Designing a minibinder against biotin-protein ligase

The exposed edge of a beta sheet offers backbone groups that need hydrogen-bond partners, while a neighboring helix presents a mix of nonpolar and charged side chains. A binder has to meet both surfaces at once. That is the problem posed by this site on a biotin-protein ligase from Flavobacteriaceae. All structures and binding outcomes here are computed, not measured, and may be mistaken.

Target sequence: MQIIKLNAIDSTNVYLRGLVSEIPLEDFAVVTAEYQSNGRGQRATKWESEKSKNLIISILKKDIRLKLENQFMLNIIVSLAVHKTLKALQIPNLSIKWPNDILSRQNKIGGILIDLVTKKNKIDHAIIGIGLNVNQIEFEQLPKAASLKKITGINYDLNELLHYLVDNLKYYFNQQDHNLQRELYSTLLFRKGKPSTFLNPQNESFSGIIEGVSTHGKLIINTEKGLQEFDLKSIQLMY

Starting minibinder, 70 residues: MSKKEFAKRVAALQLKAINKVLTDDLREVTLRDDDSDITVIGTRNDDGSVTARGEDMDGEEVTATLEQVD

This is the structural model for those sequences.
Amino acid sequence: MQIIKLNAIDSTNVYLRGLVSEIPLEDFAVVTAEYQSNGRGQRATKWESEKSKNLIISILKKDIRLKLENQFMLNIIVSLAVHKTLKALQIPNLSIKWPNDILSRQNKIGGILIDLVTKKNKIDHAIIGIGLNVNQIEFEQLPKAASLKKITGINYDLNELLHYLVDNLKYYFNQQDHNLQRELYSTLLFRKGKPSTFLNPQNESFSGIIEGVSTHGKLIINTEKGLQEFDLKSIQLMY
Amino acid sequence: MSKKEFAKRVAALQLKAINKVLTDDLREVTLRDDDSDITVIGTRNDDGSVTARGEDMDGEEVTATLEQVD
Repeated sequence: MQIIKLNAIDSTNVYLRGLVSEIPLEDFAVVTAEYQSNGRGQRATKWESEKSKNLIISILKKDIRLKLENQFMLNIIVSLAVHKTLKALQIPNLSIKWPNDILSRQNKIGGILIDLVTKKNKIDHAIIGIGLNVNQIEFEQLPKAASLKKITGINYDLNELLHYLVDNLKYYFNQQDHNLQRELYSTLLFRKGKPSTFLNPQNESFSGIIEGVSTHGKLIINTEKGLQEFDLKSIQLMY
Repeated sequence: MSKKEFAKRVAALQLKAINKVLTDDLREVTLRDDDSDITVIGTRNDDGSVTARGEDMDGEEVTATLEQVD
């Protein structure tokens, strides 16, 4: 396994994307950083991290045999791998907040950001960004953030966690039953089956019950108008 | 030059240094980008890993270490 360890970078995903164009890299090549100054979440949200406290990684995935329209299967696979890793550490009350957040109770402990590189409308490779809050205990200006250490009181070895996470990624990428993986992902959704309040792009609230995710990665919500599918830009879950 | 563009050039030079250490089987290499006044030193460590050292725009050390783990 190739690992590139950085003491500081603006973005590990940007770094790895550039590296792939410069030298040949193995499948599952890893870039890690002790500190990331310009971390990004989904919808350009900010990811804050203290130096050497957290797992900040980007992973190269090659040989992706998915149609571009089914690209959310990558988010499902990566979310399952992160969930399996954290469950084995006995992190309590784990869930996946669609599309790419990992929670313990209502606290975000991790995030996933996948950058696709396409050629001729086909997926060539993916840059899989994963951030986990591991040993950081202070989260200035992030009231819903927590870490593994803050939750369990245990200090975790980042290198051991990295290797275990990569092993679980390989496990789920090697599984071929995508329907089963989508079903498992759906069972892990934050607030699945619970009445919840959402905001539309006009900042108007509506009620609904999360039922699952579509084959194209849209959130399925049973509203007063019936079952509807939503993309990320069309809703925000209140919690 | 912005801090972001400077960091991008440092990273690119670090990758070149690592690659040169590996392909030319060197213990150490020093690379300089005259256009940006950036210097990076690549070193093969005793464990076989390769570290490229440079500085960001504020003069703080930035490192990249390539490891091969079986």

The binder's fourth strand runs along the target's N-terminal strand. Binder T63, T65, E67 and V69 pair through the backbone with target N7, K5, I3 and M1 respectively, and binder E61 also hydrogen-bonds to N7. On the binder's first helix, A11 rests against target Y15, L15 against Y15 and L19, and N19 against I23. Each trial modifies the working design, meaning the best so far, beginning with this one.

Trial 1. Is the variant with L to H at position 66 and E to A at position 67 predicted to bind worse than the working design?

Result: Yes, far worse. On the binder's fourth strand, L66 lies against target I4, while E67 pairs with I3 and forms a salt bridge with K5. The variant has no reliable placement on the target. Losing a nonpolar contact, a charge pair or both could be responsible. Neither substitution is kept.

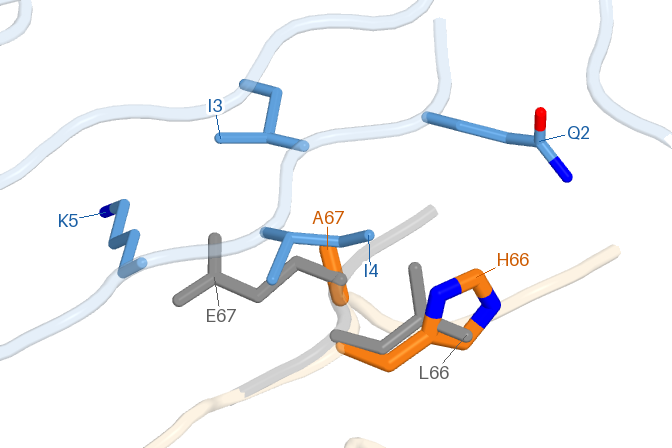
L to H at position 66 and E to A at position 67, overlaid on the earlier pose, with old side chains gray, new ones orange and target Q2, I3, I4 and K5 blue. Throughout, dashed lines are the polar contacts of just the one model drawn; the text follows the consensus of the predictions, so the two can differ.

Trial 2. Do A to I at position 12 and L to M at position 15 make this a better binder?

Result: Yes, they are predicted to. On the binder's helix, A12 has no lasting contact, whereas I12 reaches target E22. Binder M15 keeps the contact with target L19 and trades Y15 for I4 and I23. Binder L66 also shifts from target I4 to Q2. The larger isoleucine and flexible methionine plausibly fill the interface better, though their contributions cannot be separated. Both carry forward.

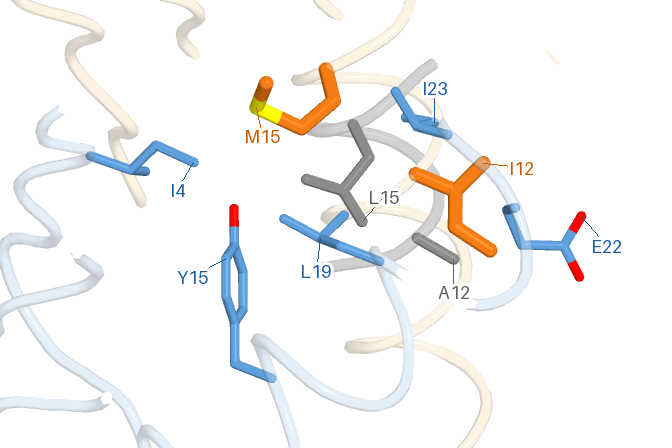
A to I at position 12 and L to M at position 15, with target I4, Y15, L19, E22 and I23.

Trial 3. With K to W at position 4, K to T at position 8, A to W at position 11 and T to Y at position 65, is the variant worse at binding the target?

Result: Yes, it is predicted to be much worse. Binder K4 has no regular partner, K8 grazes target G18, A11 sits against Y15 and T65 pairs with K5. After the substitutions, no dependable bound arrangement emerges. Tryptophan may be too bulky for the space at position 11, but any of the four could contribute. All are discarded.

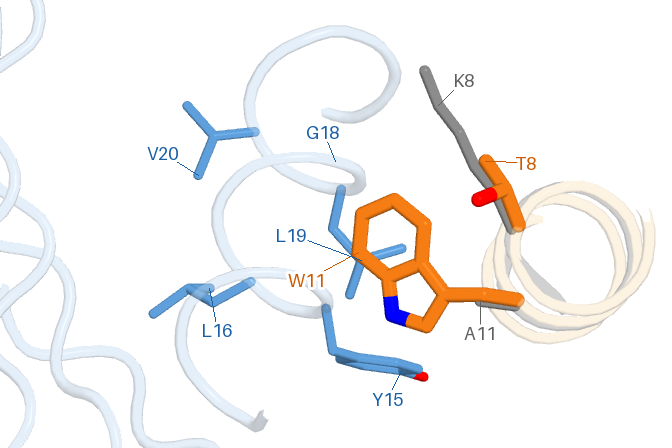
A to W at position 11 and K to T at position 8, overlaid on the earlier pose, with target Y15, G18 and L19.

Trial 4. How do A to L at position 11, M to L at position 15, Q to E at position 68 and V to D at position 69 affect binding strength?

Result: Predicted strength falls sharply, and the binder's position becomes uncertain. Leucine at 11 may crowd target Y15, and reverting position 15 may forfeit methionine's reach to I4 and I23. Binder Q68 skims target M1, Q2 and E26, and V69 pairs with M1, so two new acids could repel E26 or fray the strand. The working design stands.

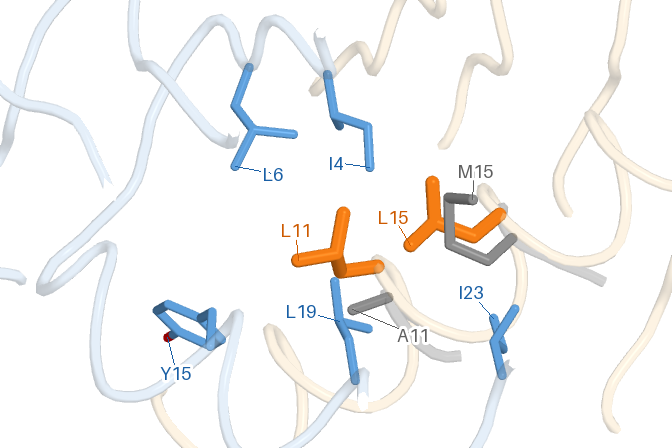
M to L at position 15 and A to L at position 11, with target I4, L6, Y15, L19 and I23.

Trial 5. What is the likely effect of M to V at position 15 and T to D at position 65?

Result: A large loss in binding is expected, and the variant cannot be placed with confidence. Valine is probably too short to span target I4, L19 and I23 as binder M15 does. Aspartate might seem a good partner for target K5, but T65 meets that residue through the backbone, and aspartate suits strands poorly. Neither substitution is retained.

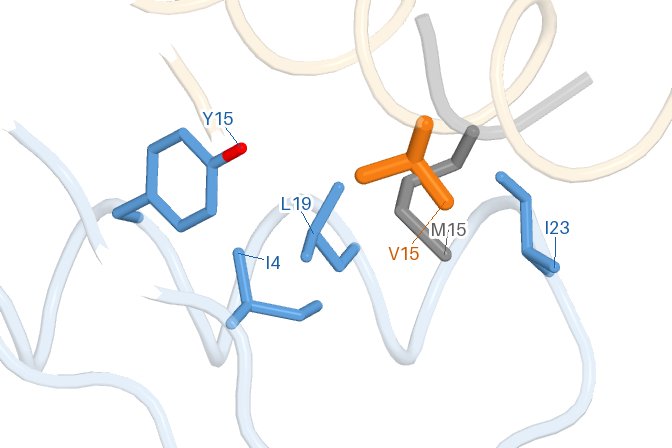
M to V at position 15, with target I4, Y15, L19 and I23.

Trial 6. True or false: I to E at position 12 with A to Q at position 64 makes a weaker binder?

Result: True, it is modelled as far weaker, with no well-defined complex. Binder I12 leans on target E22, so glutamate there could bring like charges together. Binder A64 lies just within reach of target I4, K5, L6 and Y15, where a longer polar side chain may not fit. Both substitutions are dropped.

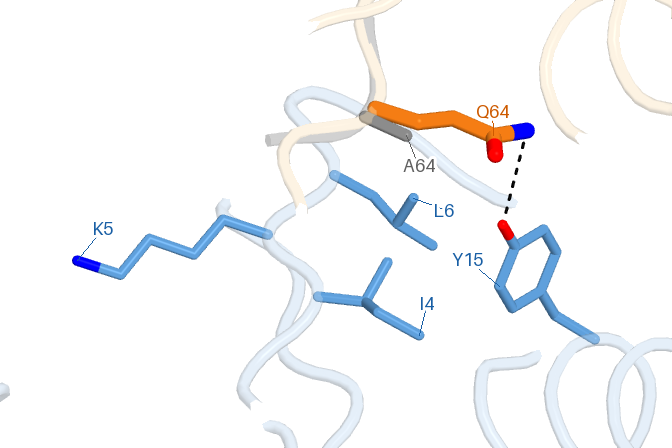
A to Q at position 64, with target I4, K5, L6 and Y15.

Trial 7. Is the variant with I to Y at position 12, A to L at position 64, T to Y at position 65 and V to Y at position 69 worse than the working design?

Result: Yes, its predicted binding is far worse. Every substitution adds bulk: at 12 beside target E22, at 64 near L6 and Y15, and at 65 and 69 where the binder pairs with K5 and M1. Crowding may hold the strands apart, although there is no trustworthy placement to confirm it. None carries forward.

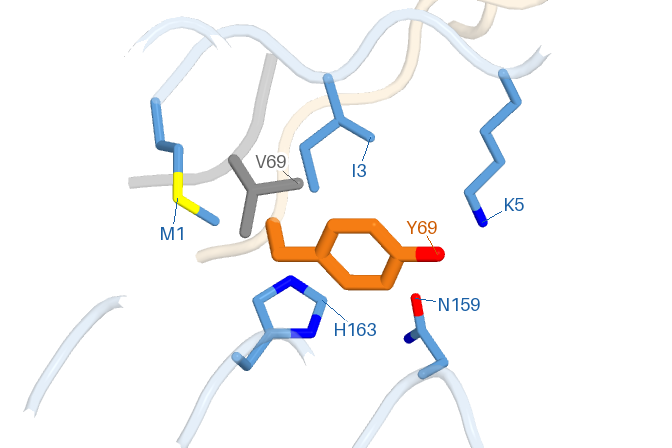
V to Y at position 69, overlaid on the earlier pose, with target M1, I3, K5, N159 and H163.

Trial 8. Do A to I at position 64 and D to E at position 70 make this a better binder?

Result: No, a much worse one is predicted, with no clear seat on the target. Binder D70, in the terminal loop, only brushes target M1, and glutamate preserves its charge. Suspicion therefore falls on position 64. Isoleucine is nonpolar and favors strands, which suggests that size is the difficulty. The working design is unchanged.

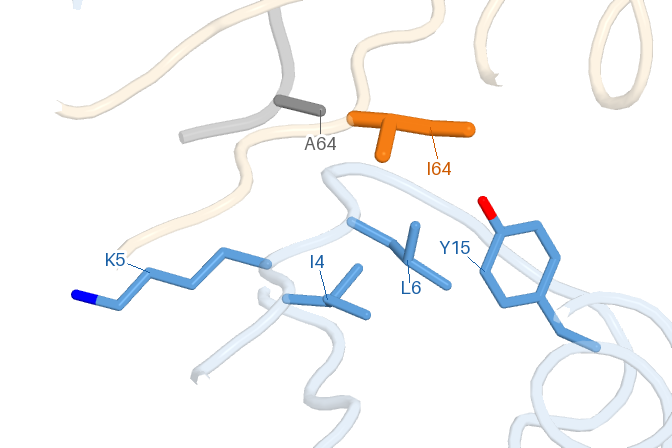
A to I at position 64, with target I4, K5, L6 and Y15.

Trial 9. With A to Q at position 11, E to T at position 61, A to W at position 64 and V to R at position 69, is the variant worse at binding the target?

Result: Yes, far worse by prediction, and its contacts cannot be assigned reliably. Both small binder alanines near target Y15 grow, again suggesting crowding. The other substitutions alter the ends of the strand, where binder E61 bonds to target N7 and V69 to M1, and may add to the loss. All four are set aside.

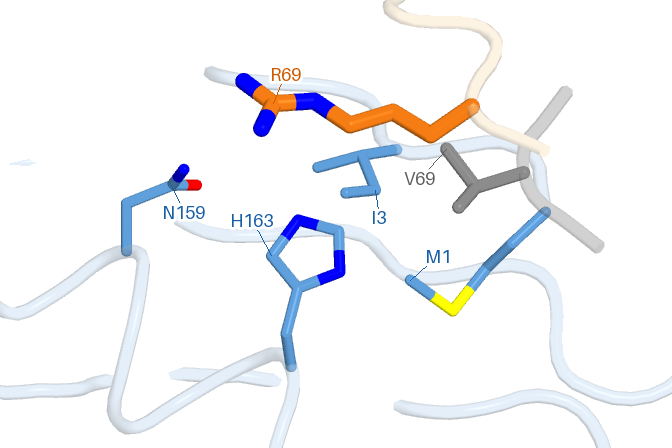
V to R at position 69, with target M1, I3, N159 and H163.

Trial 10. What impact do V to K at position 62 and E to I at position 67 have on binding strength?

Result: Computed strength increases. Binder I67 gives up the salt bridge to target K5 but still lies against it and still pairs with I3. Binder K62 lightly touches target A8 as well as the N7 that valine grazes. Isoleucine may steady the strand and suit the hydrocarbon stem of K5, though K62 could share the credit. The salt bridge appears dispensable, and both substitutions join the working design.

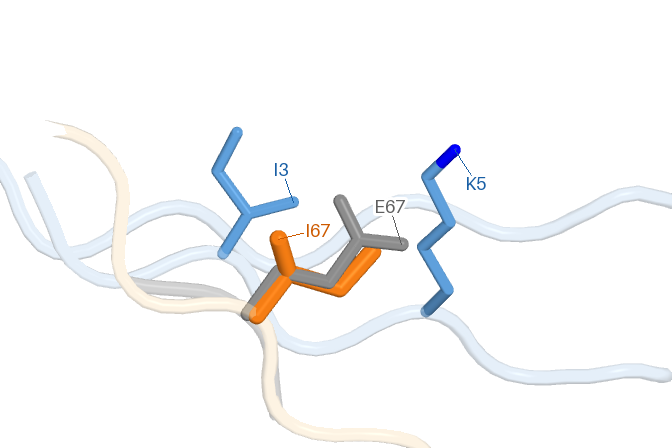
E to I at position 67, with target I3 and K5.

Trial 11. What is the likely effect of K to R at position 8, T to S at position 23, G to A at position 42 and E to V at position 55?

Result: A gain in binding is predicted. Binder K8 by now rests on target G18, and R8 keeps that contact while adding a salt bridge to E22, plausibly through arginine's longer reach. Positions 23, 42 and 55, on the binder's helix, second strand and third strand, make no persistent target contact before or after. The bridge is the visible explanation, but effects on the fold cannot be excluded. All four are kept.

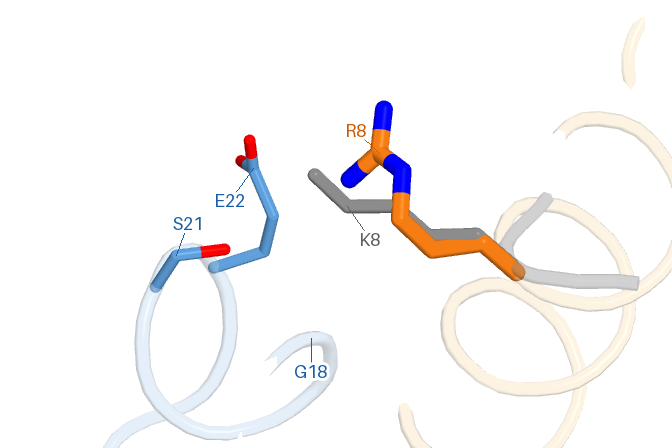
K to R at position 8, with target G18, S21 and E22.

Trial 12. True or false: T to M at position 63, L to I at position 66, Q to V at position 68 and V to F at position 69 weaken binding?

Result: True, predicted binding weakens greatly, and no convincing complex forms. In the working design, T63 hydrogen-bonds to target N7, L66 skims Q2, I3 and I4, Q68 lies against Q2 and V69 pairs with M1. Removing the polar groups at 63 and 68 may suit those target amides poorly, and phenylalanine may crowd the strand's end. None is adopted.

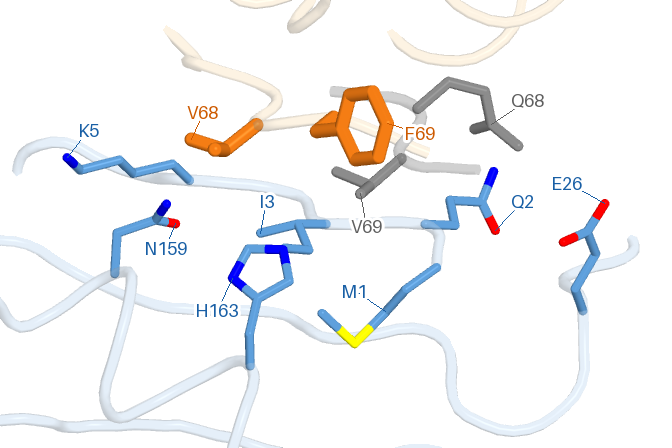
V to F at position 69 and Q to V at position 68, with target M1, Q2, I3, E26 and H163.

Trial 13. Is the variant with V to F at position 10 and V to I at position 40 worse at binding than the working design?

Result: No, it is predicted to be better. Neither position, on the binder's helix and second strand respectively, holds a target contact before or after. Elsewhere, binder Q14 gains a hydrogen bond to target Y15 and binder K62 settles against A8, while binder K16 leaves I23. The larger side chains may adjust the binder's internal packing, an indirect effect that the contacts cannot establish. Both carry forward.

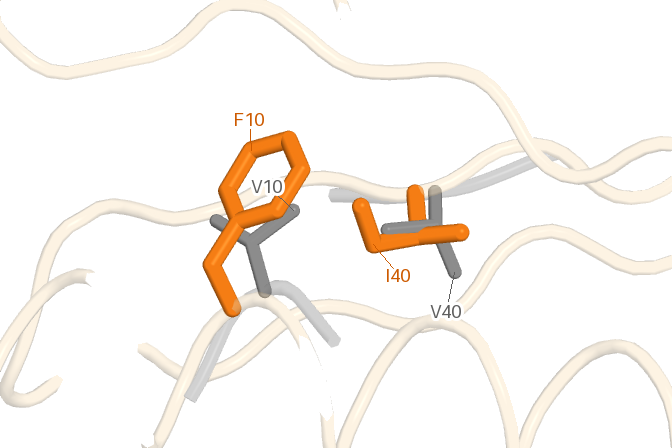
V to F at position 10 and V to I at position 40, with no target residue near enough to draw.

Trial 14. Do I to L at position 12 and I to L at position 67 make this a better binder?

Result: No, the prediction is a worse one. Binder L12 keeps target E22 and adds L19, while L67 retains the earlier contacts and adds packing against I3. These contacts do not explain the loss. Leucine's weaker preference for strands might matter at 67. Both isoleucines stay.

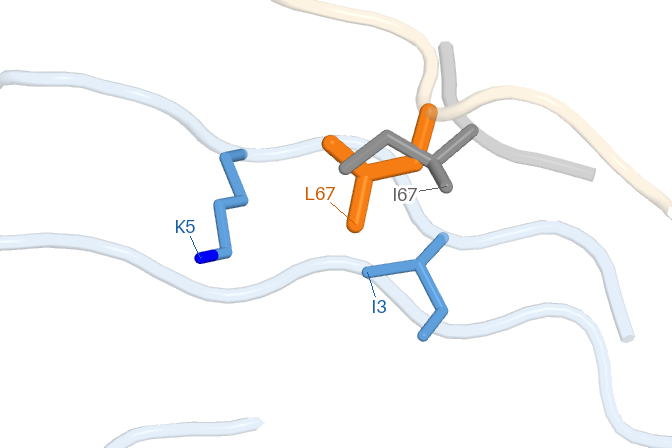
I to L at position 67, with target I3 and K5.

Trial 15. Is the variant with T to F at position 65 and Q to I at position 68 worse at binding the target?

Result: Yes, it is computed to be far worse. Binder F65 keeps its backbone bond to target K5 and adds packing there, and binder K16 regains I23. However, binder I68 loses glutamine's contact with target Q2 and only grazes M1. That may matter, but the contacts hardly account for so large a drop. Neither substitution is kept.

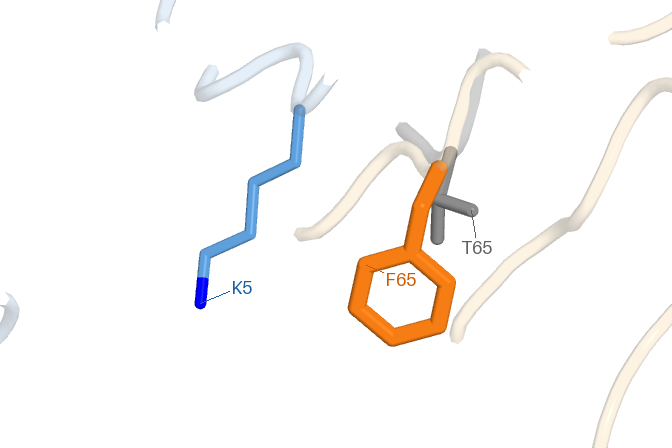
T to F at position 65, with target K5.

The best design overall emerges from trial 13 and combines the substitutions of trials 2, 10, 11 and 13. It is predicted to bind far better than the start, with a confidently modelled interface.

Final sequence: MSKKEFARRFAILQMKAINKVLSDDLREVTLRDDDSDITIIATRNDDGSVTARGVDMDGEEKTATLIQVD

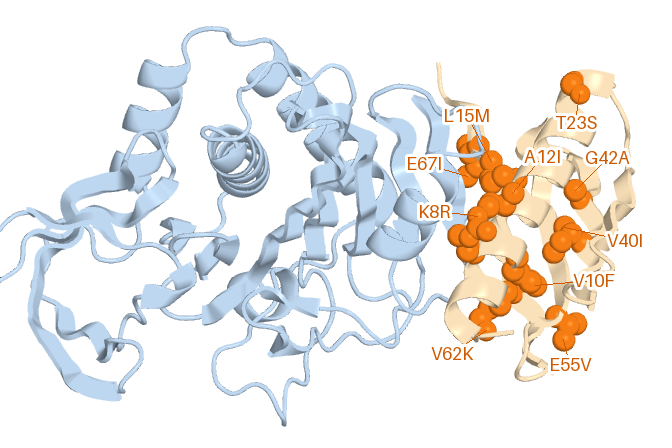
The whole final complex, with the target pale blue, the binder pale orange and side chains that differ from the start as orange spheres.

For this target, the predictions favor a binder strand whose positions 63, 65, 67 and 69 pair with the backbone of target N7, K5, I3 and M1. The preferred side chains there are beta-branched: threonine at 63 and 65, isoleucine at 67 and valine at 69. Polar E61, K62 and Q68 meet target N7, A8 and Q2. On the binder's helix, the favored combination is arginine at 8 and isoleucine at 12 against target E22, small alanine at 11 and hydrogen-bonding glutamine at 14 against Y15, and flexible, nonpolar methionine at 15 across I4, L19 and I23. Binder F10 and I40 appear to help indirectly.

The predictions argue against enlarging the binder's alanines at 11 and 64, shortening M15, putting an acid at 12, or replacing T65, Q68 or V69 with the residues tried. Each warning is an inference from substitutions made in groups, and extra contacts alone do not ensure better predicted binding.